Engineer: The target is thioredoxin: MVLAITDQTFEEEVLKSTQPVLVDLWAPWCGPCRMVGPIIESLSEKNKGKFKFCKLNVDENQRIASSYNIMSIPTLMFFKDSKVVDMVVGAVPEEALQQKIDSLLS

The starting minibinder is: MSREEARAAFRFYVRMFKNMARRGASAEELEELYEIHKATIEEYADGDPEAFEEALREMREVIEEVR

Predicted structure:
């Protein structure tokens, strides 16, 4: 399951998470973002209990994208121990994202 | 694409452009980003061509302020 978060819930759901977190930055107008959503949902099921998956709509939530100096969407941010540890810009295959997830769980 | 969706895209990219300038990007760095953002948002231009041109003007104004 992918949790929809906001600028107001980001700290609690992402920074204070005891699990590593993937944050999907997206917007309705972004075609490739809509293709990434199902991939993130699939990964959330495959990594249930090990990795947390969140999505943030940047049309409705503008602070986080600005704070992390996001240049474009989709962007996938990987967090561990309250810090961004990796970023993926653009739509990428599920396997590539799974490899990054695996490396952060080891 | 709808006019609202196009305008939302323009607002996002202009905001990120201004954020880069606020964080100290040089005029040269902003010129490079301008071309990337222009190419990216151009696919939304048909939704609101006038707003597209305004977005381009806003970003170029930011570059001139940094010079």
């Amino acid at each position: 399951m992918v949790l929809a978060i906001t600028d107001q819930t980001f700290e609690e759901e992402v920074l204070k998470s005891t699990q590593p977190v993937l944050v999907d930055l997206w917007a309705p107008w972004c075609g490739p973002c809509r293709m990434v959503g199902p991939i993130i949902e699939s990964l959330s099921e495959k990594n249930k209990g090990k990795f947390k998956f969140c999505k943030l709509n940047v049309d409705e939530n503008q602070r986080i994208a600005s704070s992390y100096n996001i240049m474009s969407i989709p962007t996938l941010m990987f967090f561990k121990d309250s810090k961004v540890v990796d970023m993926v810009v653009g739509a990428v295959p599920e396997e590539a994202l799974q490899q990054k997830i695996d490396s952060l769980l080891s | 694409m709808s006019r609202e969706e196009a305008r939302a895209a323009f607002r996002f990219y202009v905001r990120m452009f201004k954020n880069m300038a606020r964080r100290g990007a040089s005029a040269e760095e902003l010129e490079e980003l301008y071309e990337i953002h222009k190419a990216t948002i151009e696919e939304y231009a048909d939704g609101d061509p006038e707003a597209f041109e305004e977005a381009l003007r806003e970003m170029r104004e930011v570059i001139e302020e940094v010079r």

Analyst: All structures and binding effects here are computed, not measured.

Engineer: With the starting design as the template, what does the binder mutation R23→L do? R23, on helix 1, hydrogen-bonds to the target's S66 and S67 backbone and lies against N69.

Analyst: Computed binding goes down, and the binder cannot be placed reliably. Leucine's side chain cannot make those bonds, which probably matters.

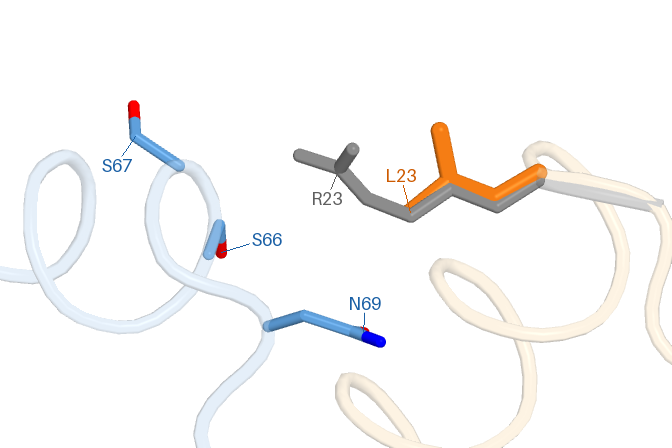
R23→L is overlaid on the template's pose near target S66, S67 and N69, with the old side chain gray, the new one orange and the target blue. In every panel, a dashed line is a polar contact in that particular model; the text follows the consensus of the predictions, so the two can differ.

Engineer: And R23→N, a polar residue facing the same backbone?

Analyst: The calculation disfavors it, and the pose is uncertain. Asparagine can donate hydrogen bonds but may lack arginine's reach or charge.

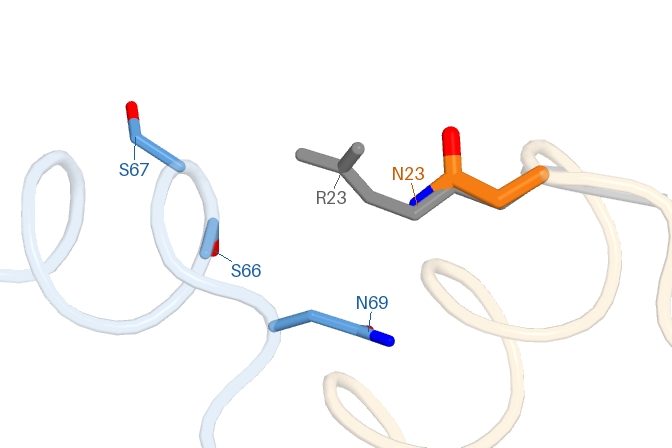
R23→N is overlaid on the template's pose near target S66, S67 and N69.

Engineer: What about Y13→K/H37→F? Y13 touches target W29 and S72, while H37, on helix 2, hydrogen-bonds to the target's M71 backbone.

Analyst: Predicted binding drops, with no dependable pose. Losing either the tyrosine ring or histidine's bond could be responsible.

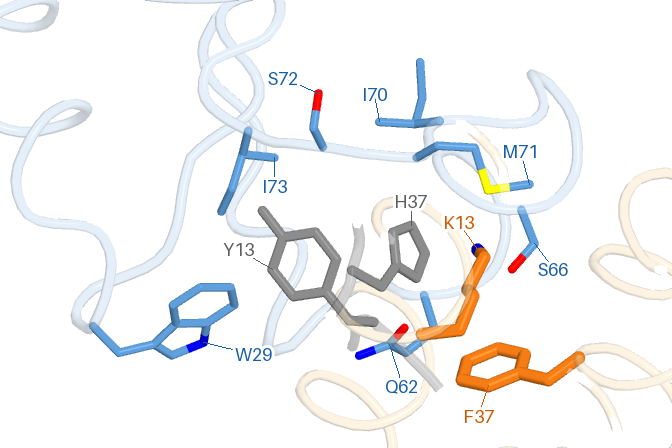
Y13→K/H37→F is shown near target W29, M71 and S72.

Engineer: In A8→T/M20→F, both on helix 1, A8 only grazes target W29 and D59, and M20 rests on target M71. What happens?

Analyst: The pair is disfavored, and its placement is unclear. Branched threonine or rigid phenylalanine may fit poorly.

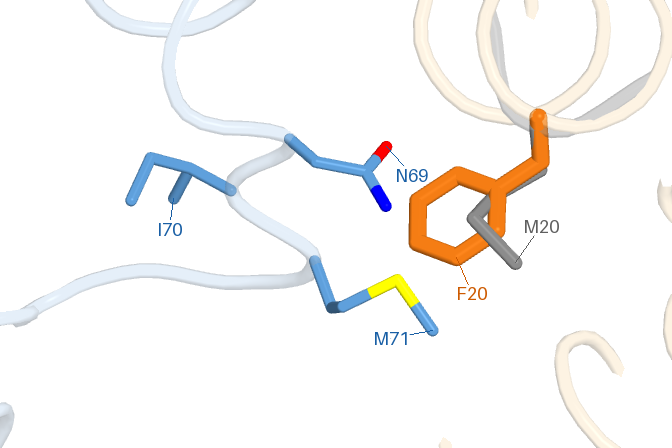
M20→F is overlaid on the template's pose near target N69, I70 and M71.

Engineer: How does A8→V/F12→V fare? A8 is at the rim, whereas F12 contacts target W29, V58, S72 and I73.

Analyst: Computed binding falls, and the model settles on no clear pose. Valine probably cannot fill the ring's largely hydrophobic site, though V8 may contribute.

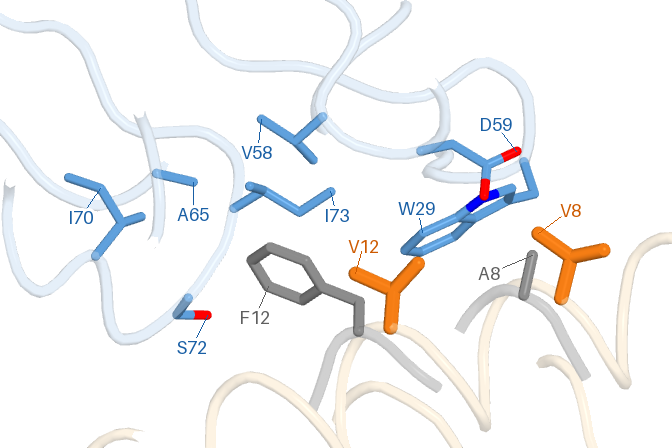
A8→V/F12→V is shown near target W29, V58, D59 and I73.

Engineer: What of E5→D/T40→E? E5, early in helix 1, leans on target W29, and T40, on helix 2, has no lasting target contact.

Analyst: Computed binding goes up, so this becomes the template. D5 still touches W29, and E40 makes no consistent contact. Binder M16 gains target M71 but loses A65, and Y13 leaves W29 and S72. These shifts don't explain the gain or single out either mutation.

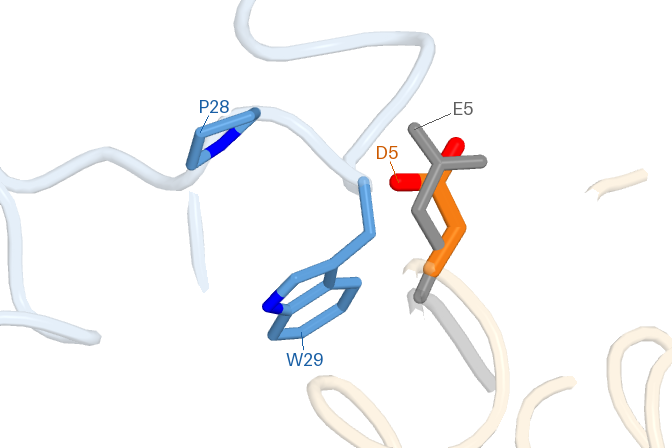
E5→D is shown beside target P28 and W29.

Engineer: And R15→N/Y44→S? R15 lies against target Q62, while Y44, on helix 2, touches target W29 and hydrogen-bonds to its backbone.

Analyst: The calculation disfavors it. N15 forms a hydrogen bond to Q62, but S44 is out of contact, and F12 loses target S72. Uncovering W29 may cost more than the new bond returns.

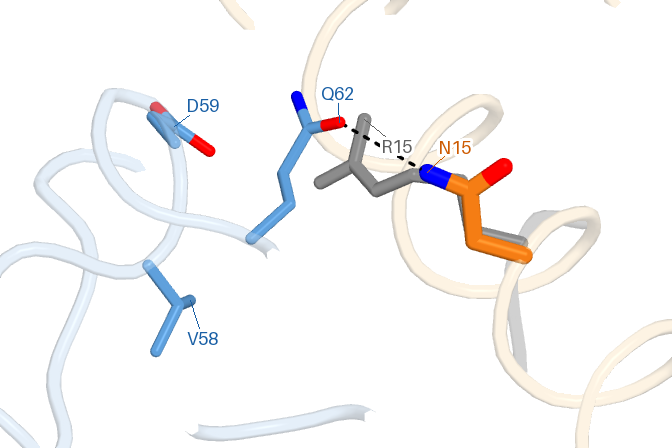
R15→N is shown near target V58, D59 and Q62.

Engineer: What does A9→V/R23→Y give? A9 sits against target W29, and R23 bonds to the target's S66 and S67 backbone.

Analyst: Predicted binding falls sharply, leaving no trustworthy pose. Arginine's bonds are presumably lost again, and valine may crowd W29.

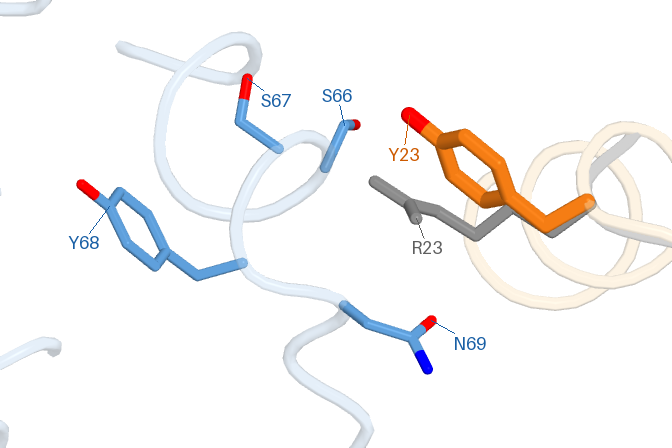
R23→Y is overlaid on the template's pose near target S66, S67, Y68 and N69.

Engineer: How about M16→Q/M20→L? Both methionines currently touch target M71.

Analyst: The calculation favors this pair, and it becomes the template. Both keep M71, and Q16 also touches target A65 and hydrogen-bonds to S66 and the backbone of A65 and I70. Binder Y13 regains target W29 and S72, and R23 bonds to N69. Glutamine's amide plausibly satisfies polar groups that methionine cannot, though leucine may share the credit.

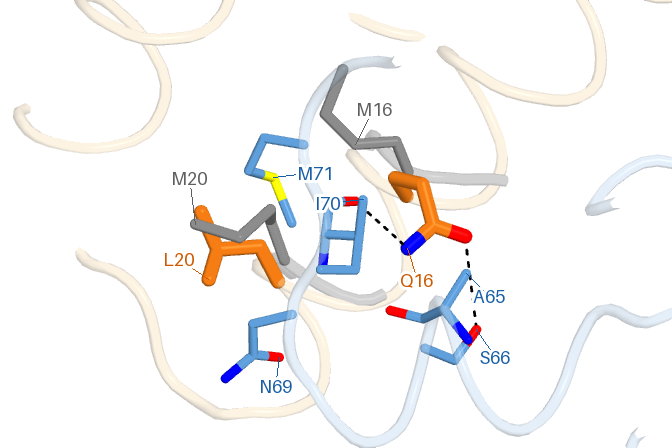
M16→Q/M20→L is shown near target A65, S66, I70 and M71.

Engineer: What follows from Y13→Q/Y44→I? Both rings touch target W29, and Y13 also meets S72.

Analyst: Computed binding goes down. Q13 merely brushes target M71, and I44 loses steady contact. Binder H37 gains M71 as L33 leaves it, and both Q16 and R23 lose bonds to target S66. The rings probably help seat the binder around W29.

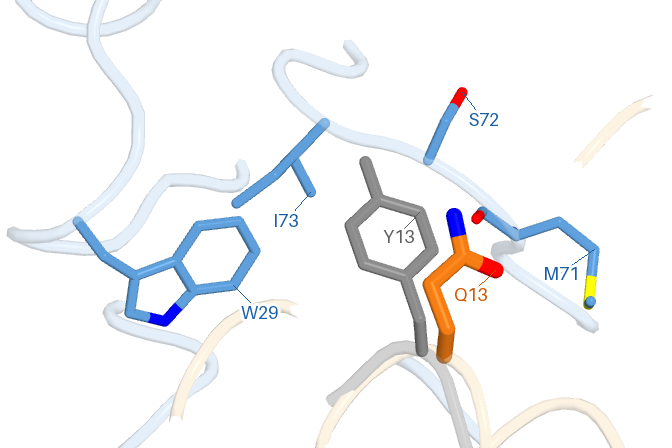
Y13→Q is shown near target W29, M71, S72 and I73.

Engineer: And A8→Y/R15→S? A8 now rests on target W29, and R15 on target Q62.

Analyst: It is strongly disfavored, and the pose is unresolved. Tyrosine may be too bulky beside W29, or serine too short for Q62.

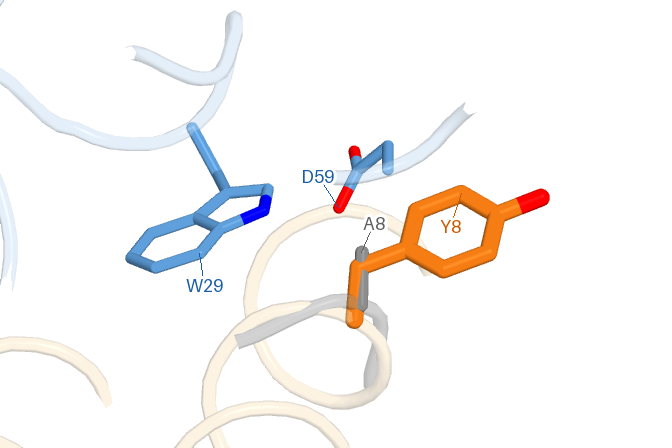
A8→Y is shown beside target W29 and D59.

Engineer: What does F12→D do alone? The ring sits among target W29, V58, S72 and I73.

Analyst: Predicted binding drops steeply, with no reliable placement. Like valine, aspartate probably leaves the site underfilled, and it would also bury a charge among nonpolar groups.

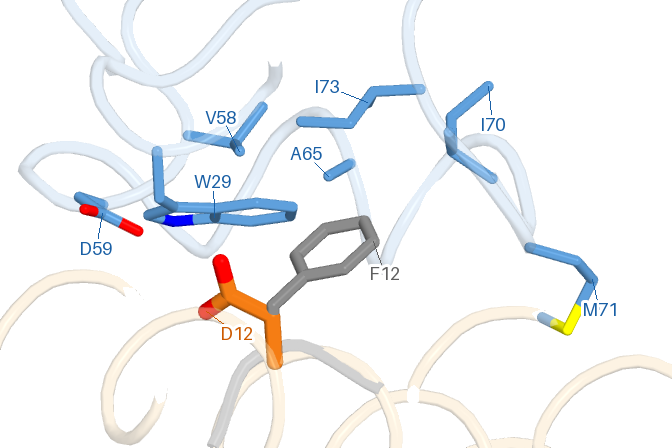
F12→D is overlaid on the template's pose near target W29, V58, I70 and I73.

Engineer: And A9→G, removing the methyl that touches target W29?

Analyst: Computed binding declines. G9 scarcely reaches W29, and Q16 loses its bond to target S66. The methyl likely supplies useful packing, and glycine may also loosen the helix.

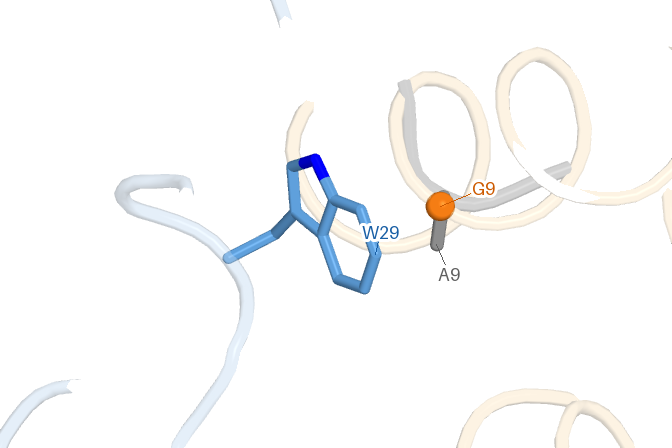
A9→G is shown beside target W29.

Engineer: How does A8→S/A9→L compare? Both alanines lie against target W29.

Analyst: The calculation disfavors it heavily. Both replacements still touch W29, but binder Y13 and Y44 lose it, and F12 loses target I73. Leucine may wedge the surfaces apart, though serine's part is unknown.

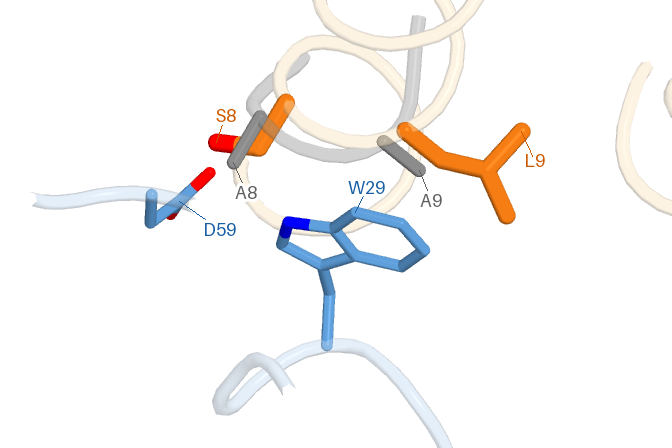
A8→S/A9→L is shown beside target W29 and D59.

Engineer: What about A9→E/Y13→W? Both residues contact target W29, and Y13 also touches S72.

Analyst: Modeled binding goes far down, and no convincing pose emerges. Two larger side chains, one charged, may overcrowd W29.

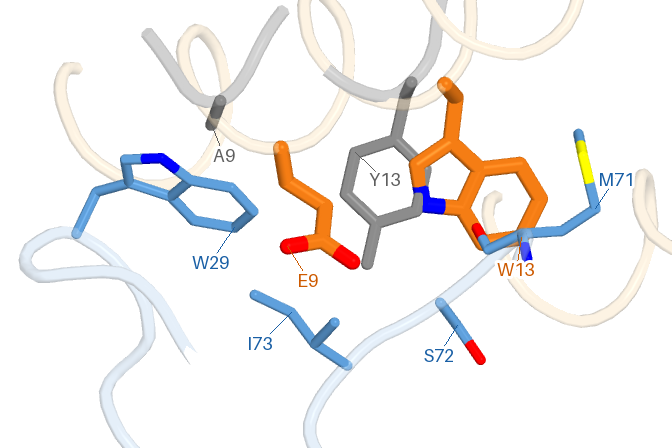
A9→E/Y13→W is shown near target W29, M71, S72 and I73.

Engineer: And A9→W/Q16→V? A9 meets target W29, while Q16 bonds to target A65, S66 and I70.

Analyst: This is strongly disfavored, and the binder's position is in doubt. Tryptophan may not fit, and valine cannot supply glutamine's hydrogen bonds.

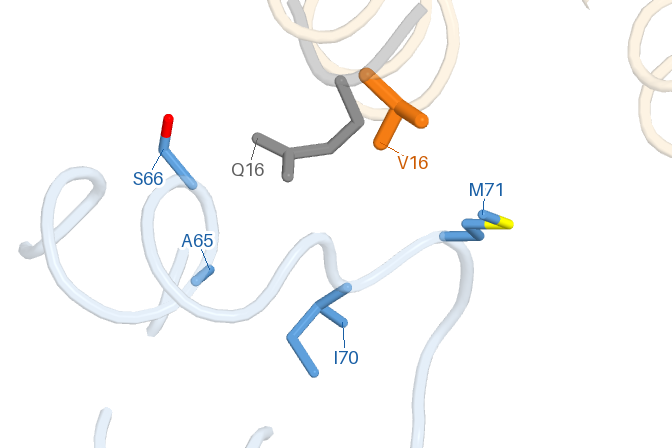
Q16→V is shown near target A65, S66, I70 and M71.

Engineer: What does K38→R do? K38, on helix 2, has no persistent target contact.

Analyst: Computed binding rises substantially, making this the template. R38 has no steady contact either. Binder F12 and F17 gain target M71, and Q16 packs against I70. Meanwhile, Y13 loses target S72, L33 loses M71, and R23 loses its S66 backbone bond. The effect appears indirect, perhaps through helix positioning, and the contacts don't establish its cause.

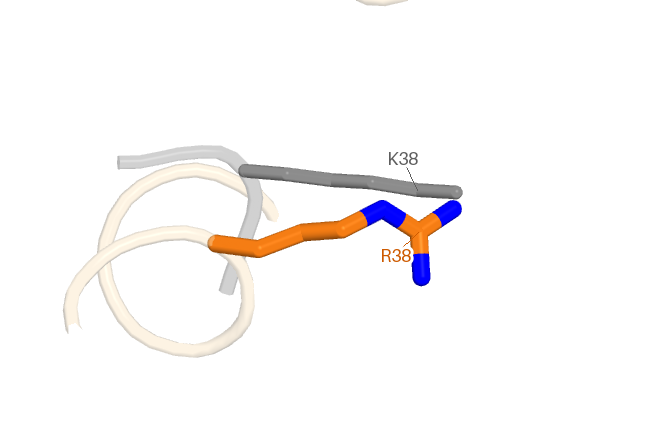
K38→R is shown with no target residue close enough to draw.

Engineer: Which design is best overall?

Analyst: The one carrying E5→D/M16→Q/M20→L/K38→R/T40→E, with predicted binding far above the start and a confidently modeled interface: MSREDARAAFRFYVRQFKNLARRGASAEELEELYEIHRAEIEEYADGDPEAFEEALREMREVIEEVR

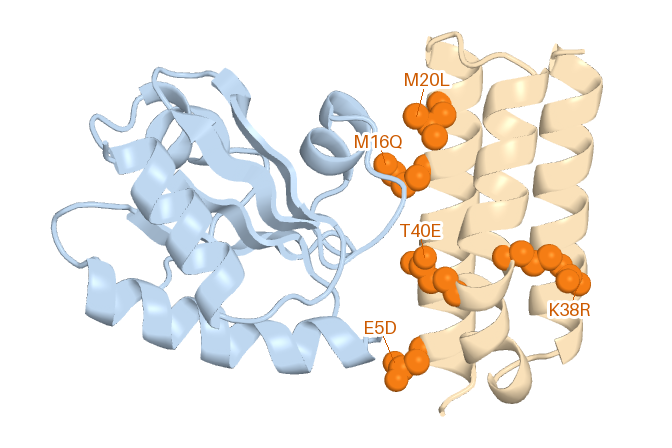
The final complex shows the target in pale blue, the binder in pale orange and the changed side chains as orange spheres.

Engineer: What does this target want from a binder?

Analyst: The predictions favor a snug cradle for target W29, with small alanines at binder positions 8 and 9, tyrosines at 13 and 44, and D5 alongside. F12 supplies a large hydrophobic ring reaching target W29, V58, M71 and I73, while binder Y13, F17, L20 and H37 surround target M71.

The target's stretch from A65 to I70 suits hydrogen-bond donors: binder Q16, N19 and the long R23. At the edges, binder R15 bonds to the target's V58 backbone and E40 to target S72. R38 is favored without touching the target.

The calculations argue against shrinking F12 or making it charged, replacing R23, or putting glycine at 9. Bulk at 8 or 9 and replacing the tyrosines also look unfavorable, though that evidence comes only from paired mutations.